Biochemist: A threonine on one helix of the target sits among an asparagine, an isoleucine and a leucine from the binder. The target is an addiction module antitoxin from Actinomycetes, possibly one domain of it, and the binder is a nanobody, numbered sequentially along its chain.

Target: MSSTYRTVFRPEAQAELRKAPRDMALRILVKLTERETDPLGYNTTALVSQPDRRRLRVGDYRVIYTIDEGELTVWVVRVGHRSTVYDT

Starting nanobody: QVQLVESGGGLVQAGGSLRLSCAASGSTGPILNMGWYRQAPGKQREVVATSNIYGKTNYADSVKGRFTISRDNDKNTVDLQMNNLKPEDTADYYCRAIEFDLEELLVDYWGQGTQVTVSS

Predicted complex (target, then binder):
Amino acid sequence: MSSTYRTVFRPEAQAELRKAPRDMALRILVKLTERETDPLGYNTTALVSQPDRRRLRVGDYRVIYTIDEGELTVWVVRVGHRSTVYDT
Amino acid sequence: QVQLVESGGGLVQAGGSLRLSCAASGSTGPILNMGWYRQAPGKQREVVATSNIYGKTNYADSVKGRFTISRDNDKNTVDLQMNNLKPEDTADYYCRAIEFDLEELLVDYWGQGTQVTVSS
Repeated sequence: MSSTYRTVFRPEAQAELRKAPRDMALRILVKLTERETDPLGYNTTALVSQPDRRRLRVGDYRVIYTIDEGELTVWVVRVGHRSTVYDT
Repeated sequence: QVQLVESGGGLVQAGGSLRLSCAASGSTGPILNMGWYRQAPGKQREVVATSNIYGKTNYADSVKGRFTISRDNDKNTVDLQMNNLKPEDTADYYCRAIEFDLEELLVDYWGQGTQVTVSS
């Protein structure tokens, strides 16, 4: 996949990111800039129950996102601690 | 609000070298990722090399061992040293910066491009 993607947060995910510790929020954002060139890349897995959703691991946090190939957009749908973030 | 200015493109014979430079100005937040992308006629724009704010680099397989990206976080510059150039490297090369913004979180900026032509 060599197309260039942009990252957009859904409102719920944006609010969840703002609640994360500052250092963790920054680490998540940096990791997301890397996924724009490789949305299926290392440290991501498809969710079993919702295979169009992917999970990115950043420390104890998980970022759930979808890939829109038509709009070249990575949509971030959830951000949370692994103990409390689950698939919808 | 971020402006990106590329330089260093030109015509070079196969096997030669070029160094591309990109300077970002006007940022109001940290630039989390900077990189070089290229687009040959009739092809999609593709990643060449990137460097994040922590110094981690990534390279396209086609350029590994030949190209080196370097970034100066204080000056918000990113350079691409291109060695052992091949005709397949002929493309417009674009600088990209991804800025952290309090409102939008991630905002992408692109330069206007610099042409690299590698003759056989």

How do they meet?

Structural biologist: Every structure and outcome here is a computed prediction, with no binding measurement behind it. That threonine, target Thr33, shares its helix with Leu29, Val30, Glu34 and Glu36. All three binder CDRs touch this helix, and CDR3 also reaches target Phe9, Gln14 and Leu17. Each mutant is compared with the reference, the best design so far.

Biochemist: What does N52D/F100V/L102I do?

Structural biologist: It is predicted to be neutral, so the reference stays. Binder Asp52 trades a hydrogen bond to target Glu34 for a like-charge approach, and the smaller Val100 loses target Leu29. Binder Ile102 keeps the hydrogen bond to target Arg18, as suits a backbone contact.

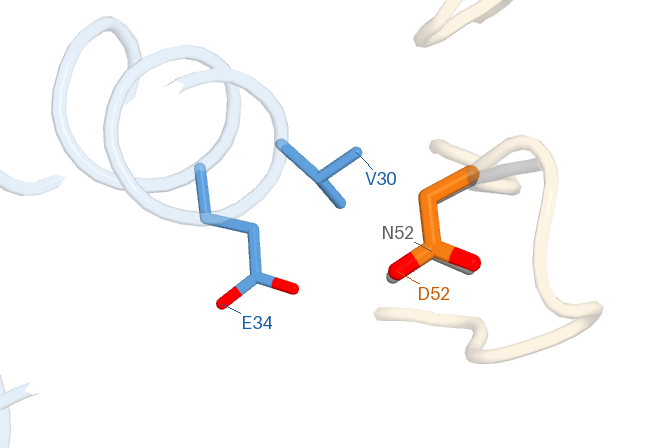
N52D beside target Val30 and Glu34, with the old side chain gray, the new one orange and target residues blue. Only one of the repeated predictions is pictured each time, with dashes for its possible hydrogen bonds; the text counts only contacts that most of the models share.

Biochemist: And N52T/R96M/D108K?

Structural biologist: This mutant is predicted to bind more tightly and becomes the reference. Binder Met96 gives up the salt bridge to target Glu36 and the hydrogen bond to the target Tyr5 backbone, but Lys108 takes over both. Binder Thr52 rests against target Val30 and Glu34. Removing an aspartate near target Glu36 plausibly helps, though no replacement is isolated.

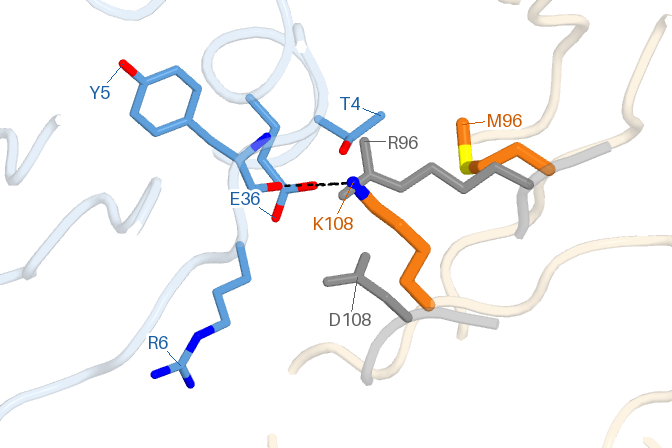
D108K and R96M with target Thr4, Tyr5, Arg6 and Glu36.

Biochemist: How does L32Q/N33L/K56H fare?

Structural biologist: It is predicted to impair binding severely. In the reference, binder Leu32 covers target Leu29 and Val30, Asn33 hydrogen-bonds to target Thr33, and Lys56 pairs with target Glu34. The mutant cannot be placed reliably, so a polarity mismatch in CDR1 is only an inference.

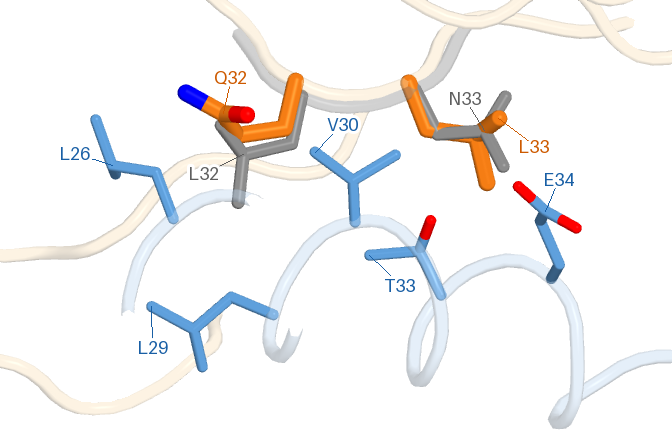
L32Q and N33L laid onto the reference pose, near target Leu29, Val30 and Thr33.

Biochemist: What about N33K/T52N/K56E?

Structural biologist: It is predicted to bind more weakly. Binder Lys33 bonds to the backbone of target Thr33, while Asn52 and Glu56 both lose contact with target Glu34. Framework contacts with target Thr4 and Thr37 also go, so the cost may be spread out.

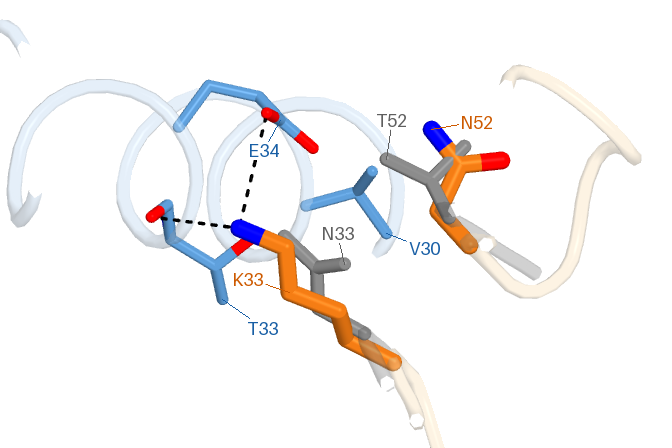
N33K and T52N with target Val30, Thr33 and Glu34.

Biochemist: And Y54F/F100L?

Structural biologist: Binding is predicted to stay about the same, and neither replacement is kept. Binder Phe54 holds target Arg27 and Val30 and adds target Leu26, suggesting that the tyrosine hydroxyl is dispensable. Binder Leu100 only grazes target Leu29.

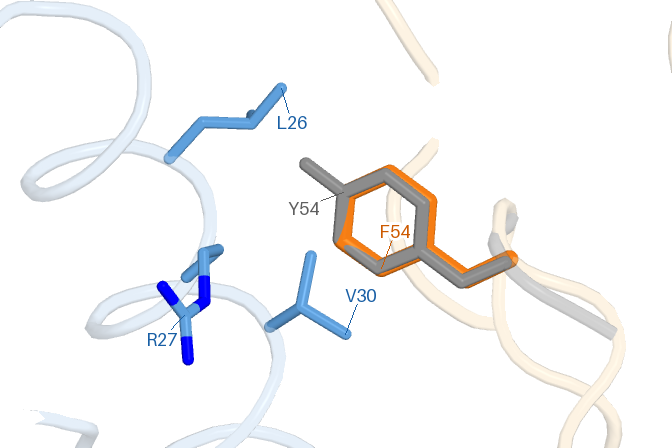
Y54F beside target Leu26, Arg27 and Val30.

Biochemist: What happens with K56S/M96R?

Structural biologist: The pair is predicted to improve binding and is carried forward. Binder Ser56 replaces the salt bridge to target Glu34 with a hydrogen bond and removes a positive charge near target Lys31. The restored binder Arg96 joins Lys108 in pairing with target Glu36. Either change could account for the gain.

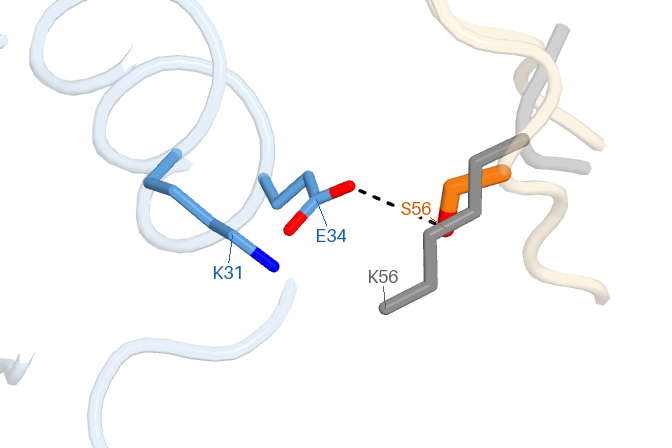
K56S with target Lys31 and Glu34.

Biochemist: What of N33E/T52L/F100L?

Structural biologist: It is predicted to be strongly deleterious, and no dependable arrangement emerges. The replaced binder residues contact target Thr33, Val30, Glu34, Leu26 and Leu29. A new carboxylate near the helix's glutamates and extra bulk at binder position 52 are possible causes.

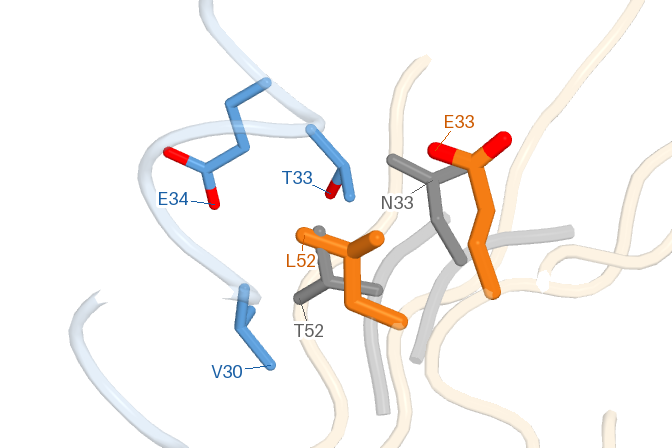
T52L and N33E with target Val30, Thr33 and Glu34.

Biochemist: And L32P/L106V?

Structural biologist: This mutant is predicted to bind far more weakly. Both binder leucines lie against target Leu29, and Leu106 also reaches target Thr7 and Thr33. Proline and valine merely brush the surface, probably leaving the hydrophobic face poorly covered.

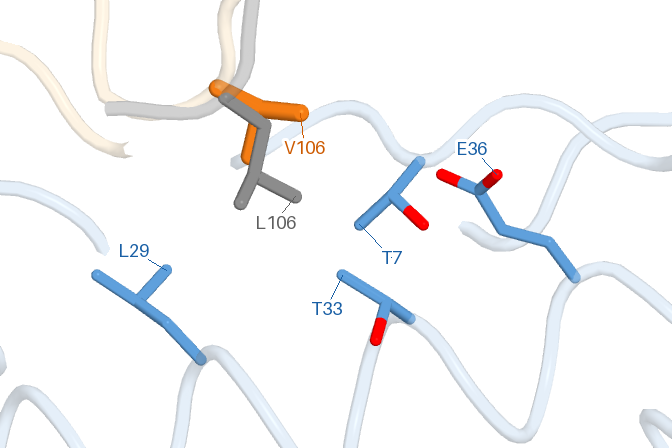
L106V with target Thr7, Leu29, Thr33 and Glu36.

Biochemist: What does L32P/Y54P give?

Structural biologist: It is predicted to impair binding greatly. There is no trustworthy pose to inspect, but both original binder side chains cover target Val30. Prolines may remove that cover and also distort the loops by restricting the backbone.

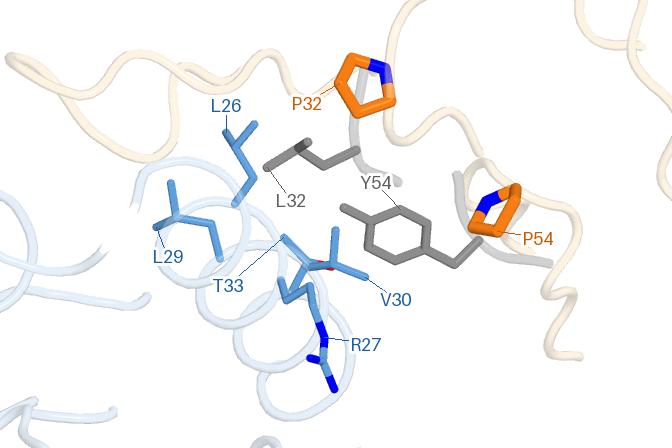
Y54P and L32P near target Arg27, Leu29 and Val30.

Biochemist: How about L32F/T52S?

Structural biologist: Much weaker binding is predicted. Binder Phe32 spreads onto target Leu26 and Thr33, but Asn33 loses its hold on that threonine and Leu106 leaves target Leu29. Binder Ser52 also loses target Glu34. The ring seems to gain contacts by crowding out its neighbours.

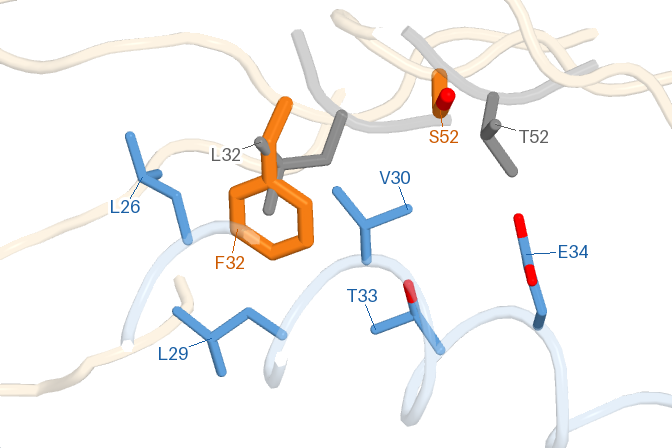
L32F and T52S with target Leu29, Val30, Thr33 and Glu34.

Biochemist: And N33D/Y54F?

Structural biologist: The pair is predicted to be deleterious. Binder Phe54 preserves the packing on target Arg27 and Val30, whereas Asp33 loses the hydrogen bond to target Thr33 and scarcely reaches it. Since Y54F also occurs in a neutral mutant, the aspartate is the likelier cause.

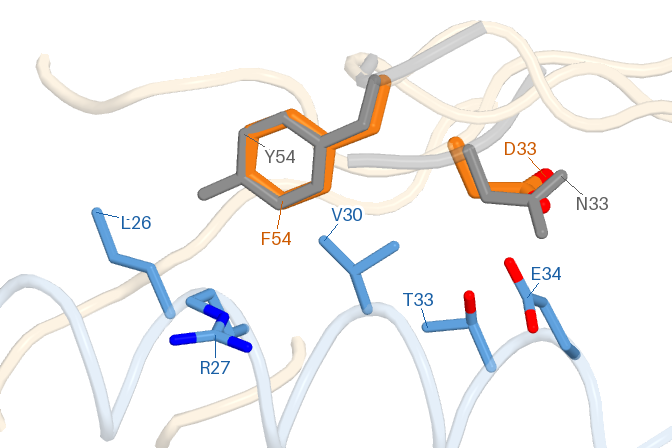
Y54F and N33D with target Arg27, Val30 and Thr33.

Biochemist: What comes of Y54V/L105I/L106I?

Structural biologist: It is predicted to bind much more weakly. Binder Val54 loses target Arg27, Ile105 loses target Leu17, and Ile106 loses target Thr33. Isoleucine is as hydrophobic as leucine but branches nearer the backbone, so shape and reach appear to matter.

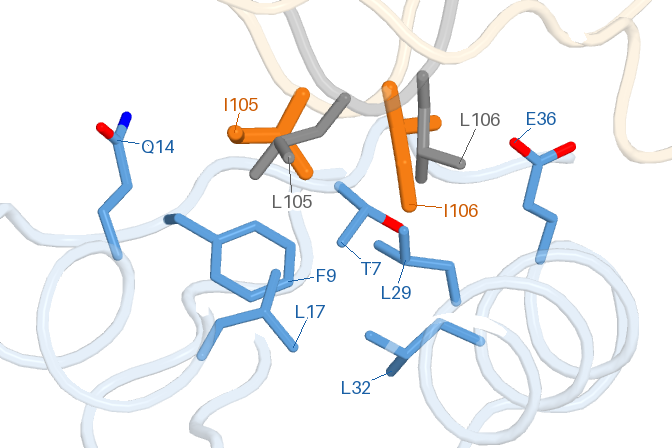
L106I and L105I with target Thr7, Phe9, Leu17 and Leu29.

Biochemist: And I98S/L106K?

Structural biologist: These replacements are predicted to be highly deleterious. Binder Lys106 forms a salt bridge with target Glu36 but abandons target Thr7, Leu29 and Thr33. Target Thr33 also loses its packing against binder position 98 and its hydrogen bond with binder Asn33. The new charge pair apparently cannot compensate.

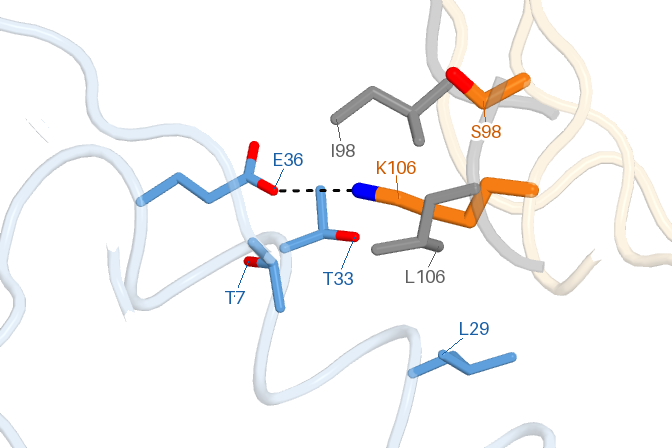
L106K and I98S with target Thr7, Leu29, Thr33 and Glu36.

Biochemist: How does I98V/F100Y/E104T compare?

Structural biologist: It is predicted to be neutral, leaving the reference in place. Binder Val98 still meets target Thr33, and Tyr100 lies on target Leu26 and Leu29 as the phenylalanine does. Binder position 104 makes no lasting contact with either side chain.

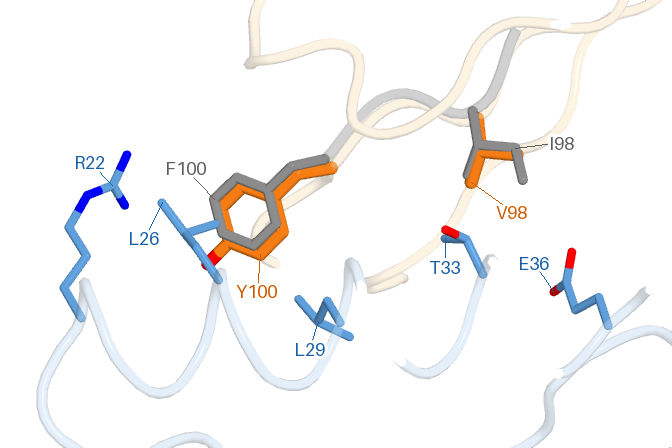
F100Y and I98V near target Leu26, Leu29 and Thr33.

Biochemist: What about T52K/S56R/L105W?

Structural biologist: It is predicted to impair binding sharply. Binder Trp105 adds target Arg18 and Leu29 and a hydrogen bond to target Gln14, and Lys52 retains the threonine's partners. However, binder Arg56 loses target Glu34, Tyr54 leaves target Val30, and framework contacts disappear. The added bulk may shift the whole nanobody.

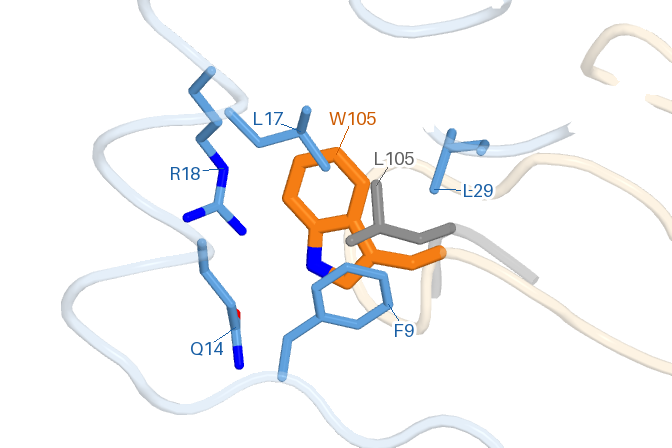
L105W with target Phe9, Gln14, Leu17, Arg18 and Leu29.

Biochemist: And I53N/Y54M/R96L?

Structural biologist: Little change in binding is predicted, so it is not adopted. Binder position 53 remains peripheral, and Met54 keeps target Arg27 and Val30. Binder Leu96 drops the salt bridge to target Glu36, perhaps tolerably because Lys108 still supplies a positive charge there.

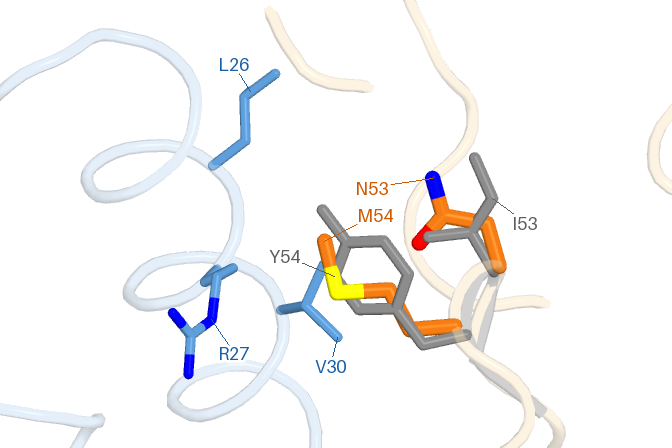
Y54M and I53N beside target Leu26, Arg27 and Val30.

Biochemist: What does E104I/K108A do?

Structural biologist: It is predicted to be beneficial and becomes the reference. Binder Ala108 gives up its salt bridge to target Glu36, while Arg96 gains contact with target Thr4 and a hydrogen bond to the target Tyr5 backbone. The arginine may settle better without a neighbouring lysine. Binder Ile104, like the glutamate, has no stable partner, so contacts cannot explain any contribution from it.

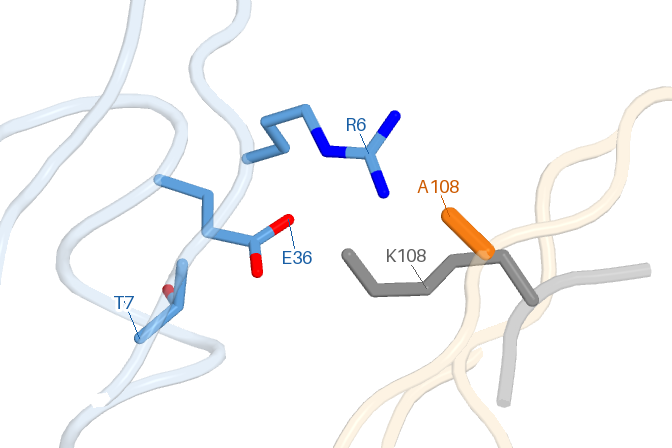
K108A with target Arg6, Thr7 and Glu36.

Biochemist: And Y54F/L106K?

Structural biologist: This mutant is predicted to bind far more weakly. Binder Phe54 keeps its partners, but Lys106 leaves target Leu29 and Thr33 for target Glu36, and Arg96 loses target Thr4 and Tyr5. The lysine is the probable cause, consistent with the other replacements of binder Leu106.

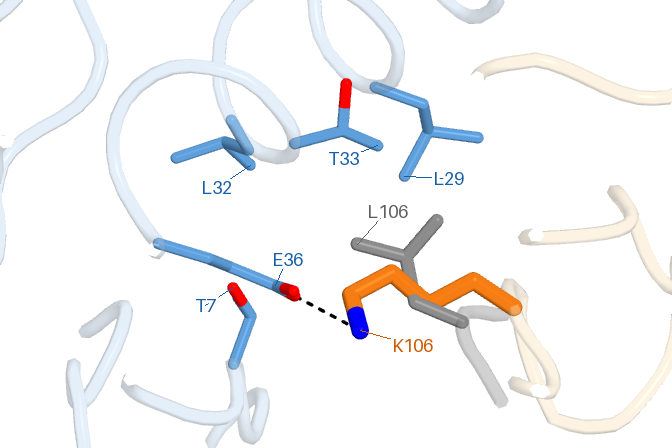
L106K with target Thr7, Leu29, Thr33 and Glu36.

Biochemist: Which design is best overall?

Structural biologist: The one produced by E104I/K108A. Relative to the start it carries N52T/K56S/E104I/D108A, and it is predicted to bind much more tightly, with a confidently modelled interface.

Final nanobody: QVQLVESGGGLVQAGGSLRLSCAASGSTGPILNMGWYRQAPGKQREVVATSTIYGSTNYADSVKGRFTISRDNDKNTVDLQMNNLKPEDTADYYCRAIEFDLEILLVAYWGQGTQVTVSS

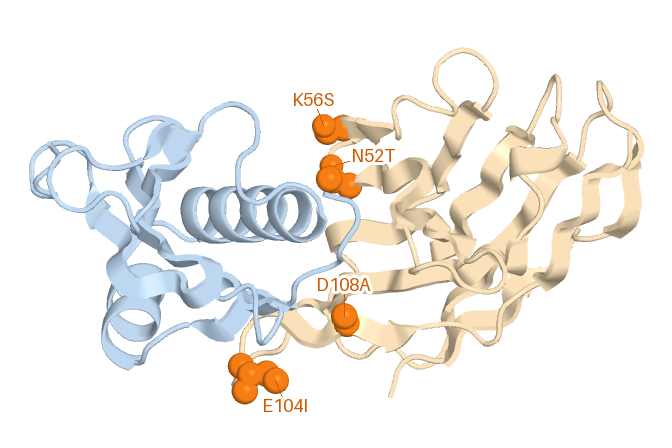
The final complex, with the target pale blue, the binder pale orange and side chains that differ from the start as orange spheres.

Biochemist: So what does this target want from a binder?

Structural biologist: The predictions favor well-fitted hydrophobic side chains: binder Leu32 and Leu106 over target Leu29 and Thr33, and Leu105 against target Phe9 and Leu17. They also favor binder Asn33 hydrogen-bonding to target Thr33, and small polar Thr52 and Ser56 beside target Glu34. One positive partner for target Glu36 seems enough, with binder Arg96 beside an uncharged position 108 in the best design. Binder position 54 accepts phenylalanine or methionine, 98 accepts valine, and 100 is fairly permissive.

Because replacements come in groups, individual preferences remain inferences. Still, the predictions argue against charge at binder position 33, an acid at 108, proline, glutamine or a ring at 32, and exchanging the leucines at 105 and 106, even for a salt bridge or a wider contact.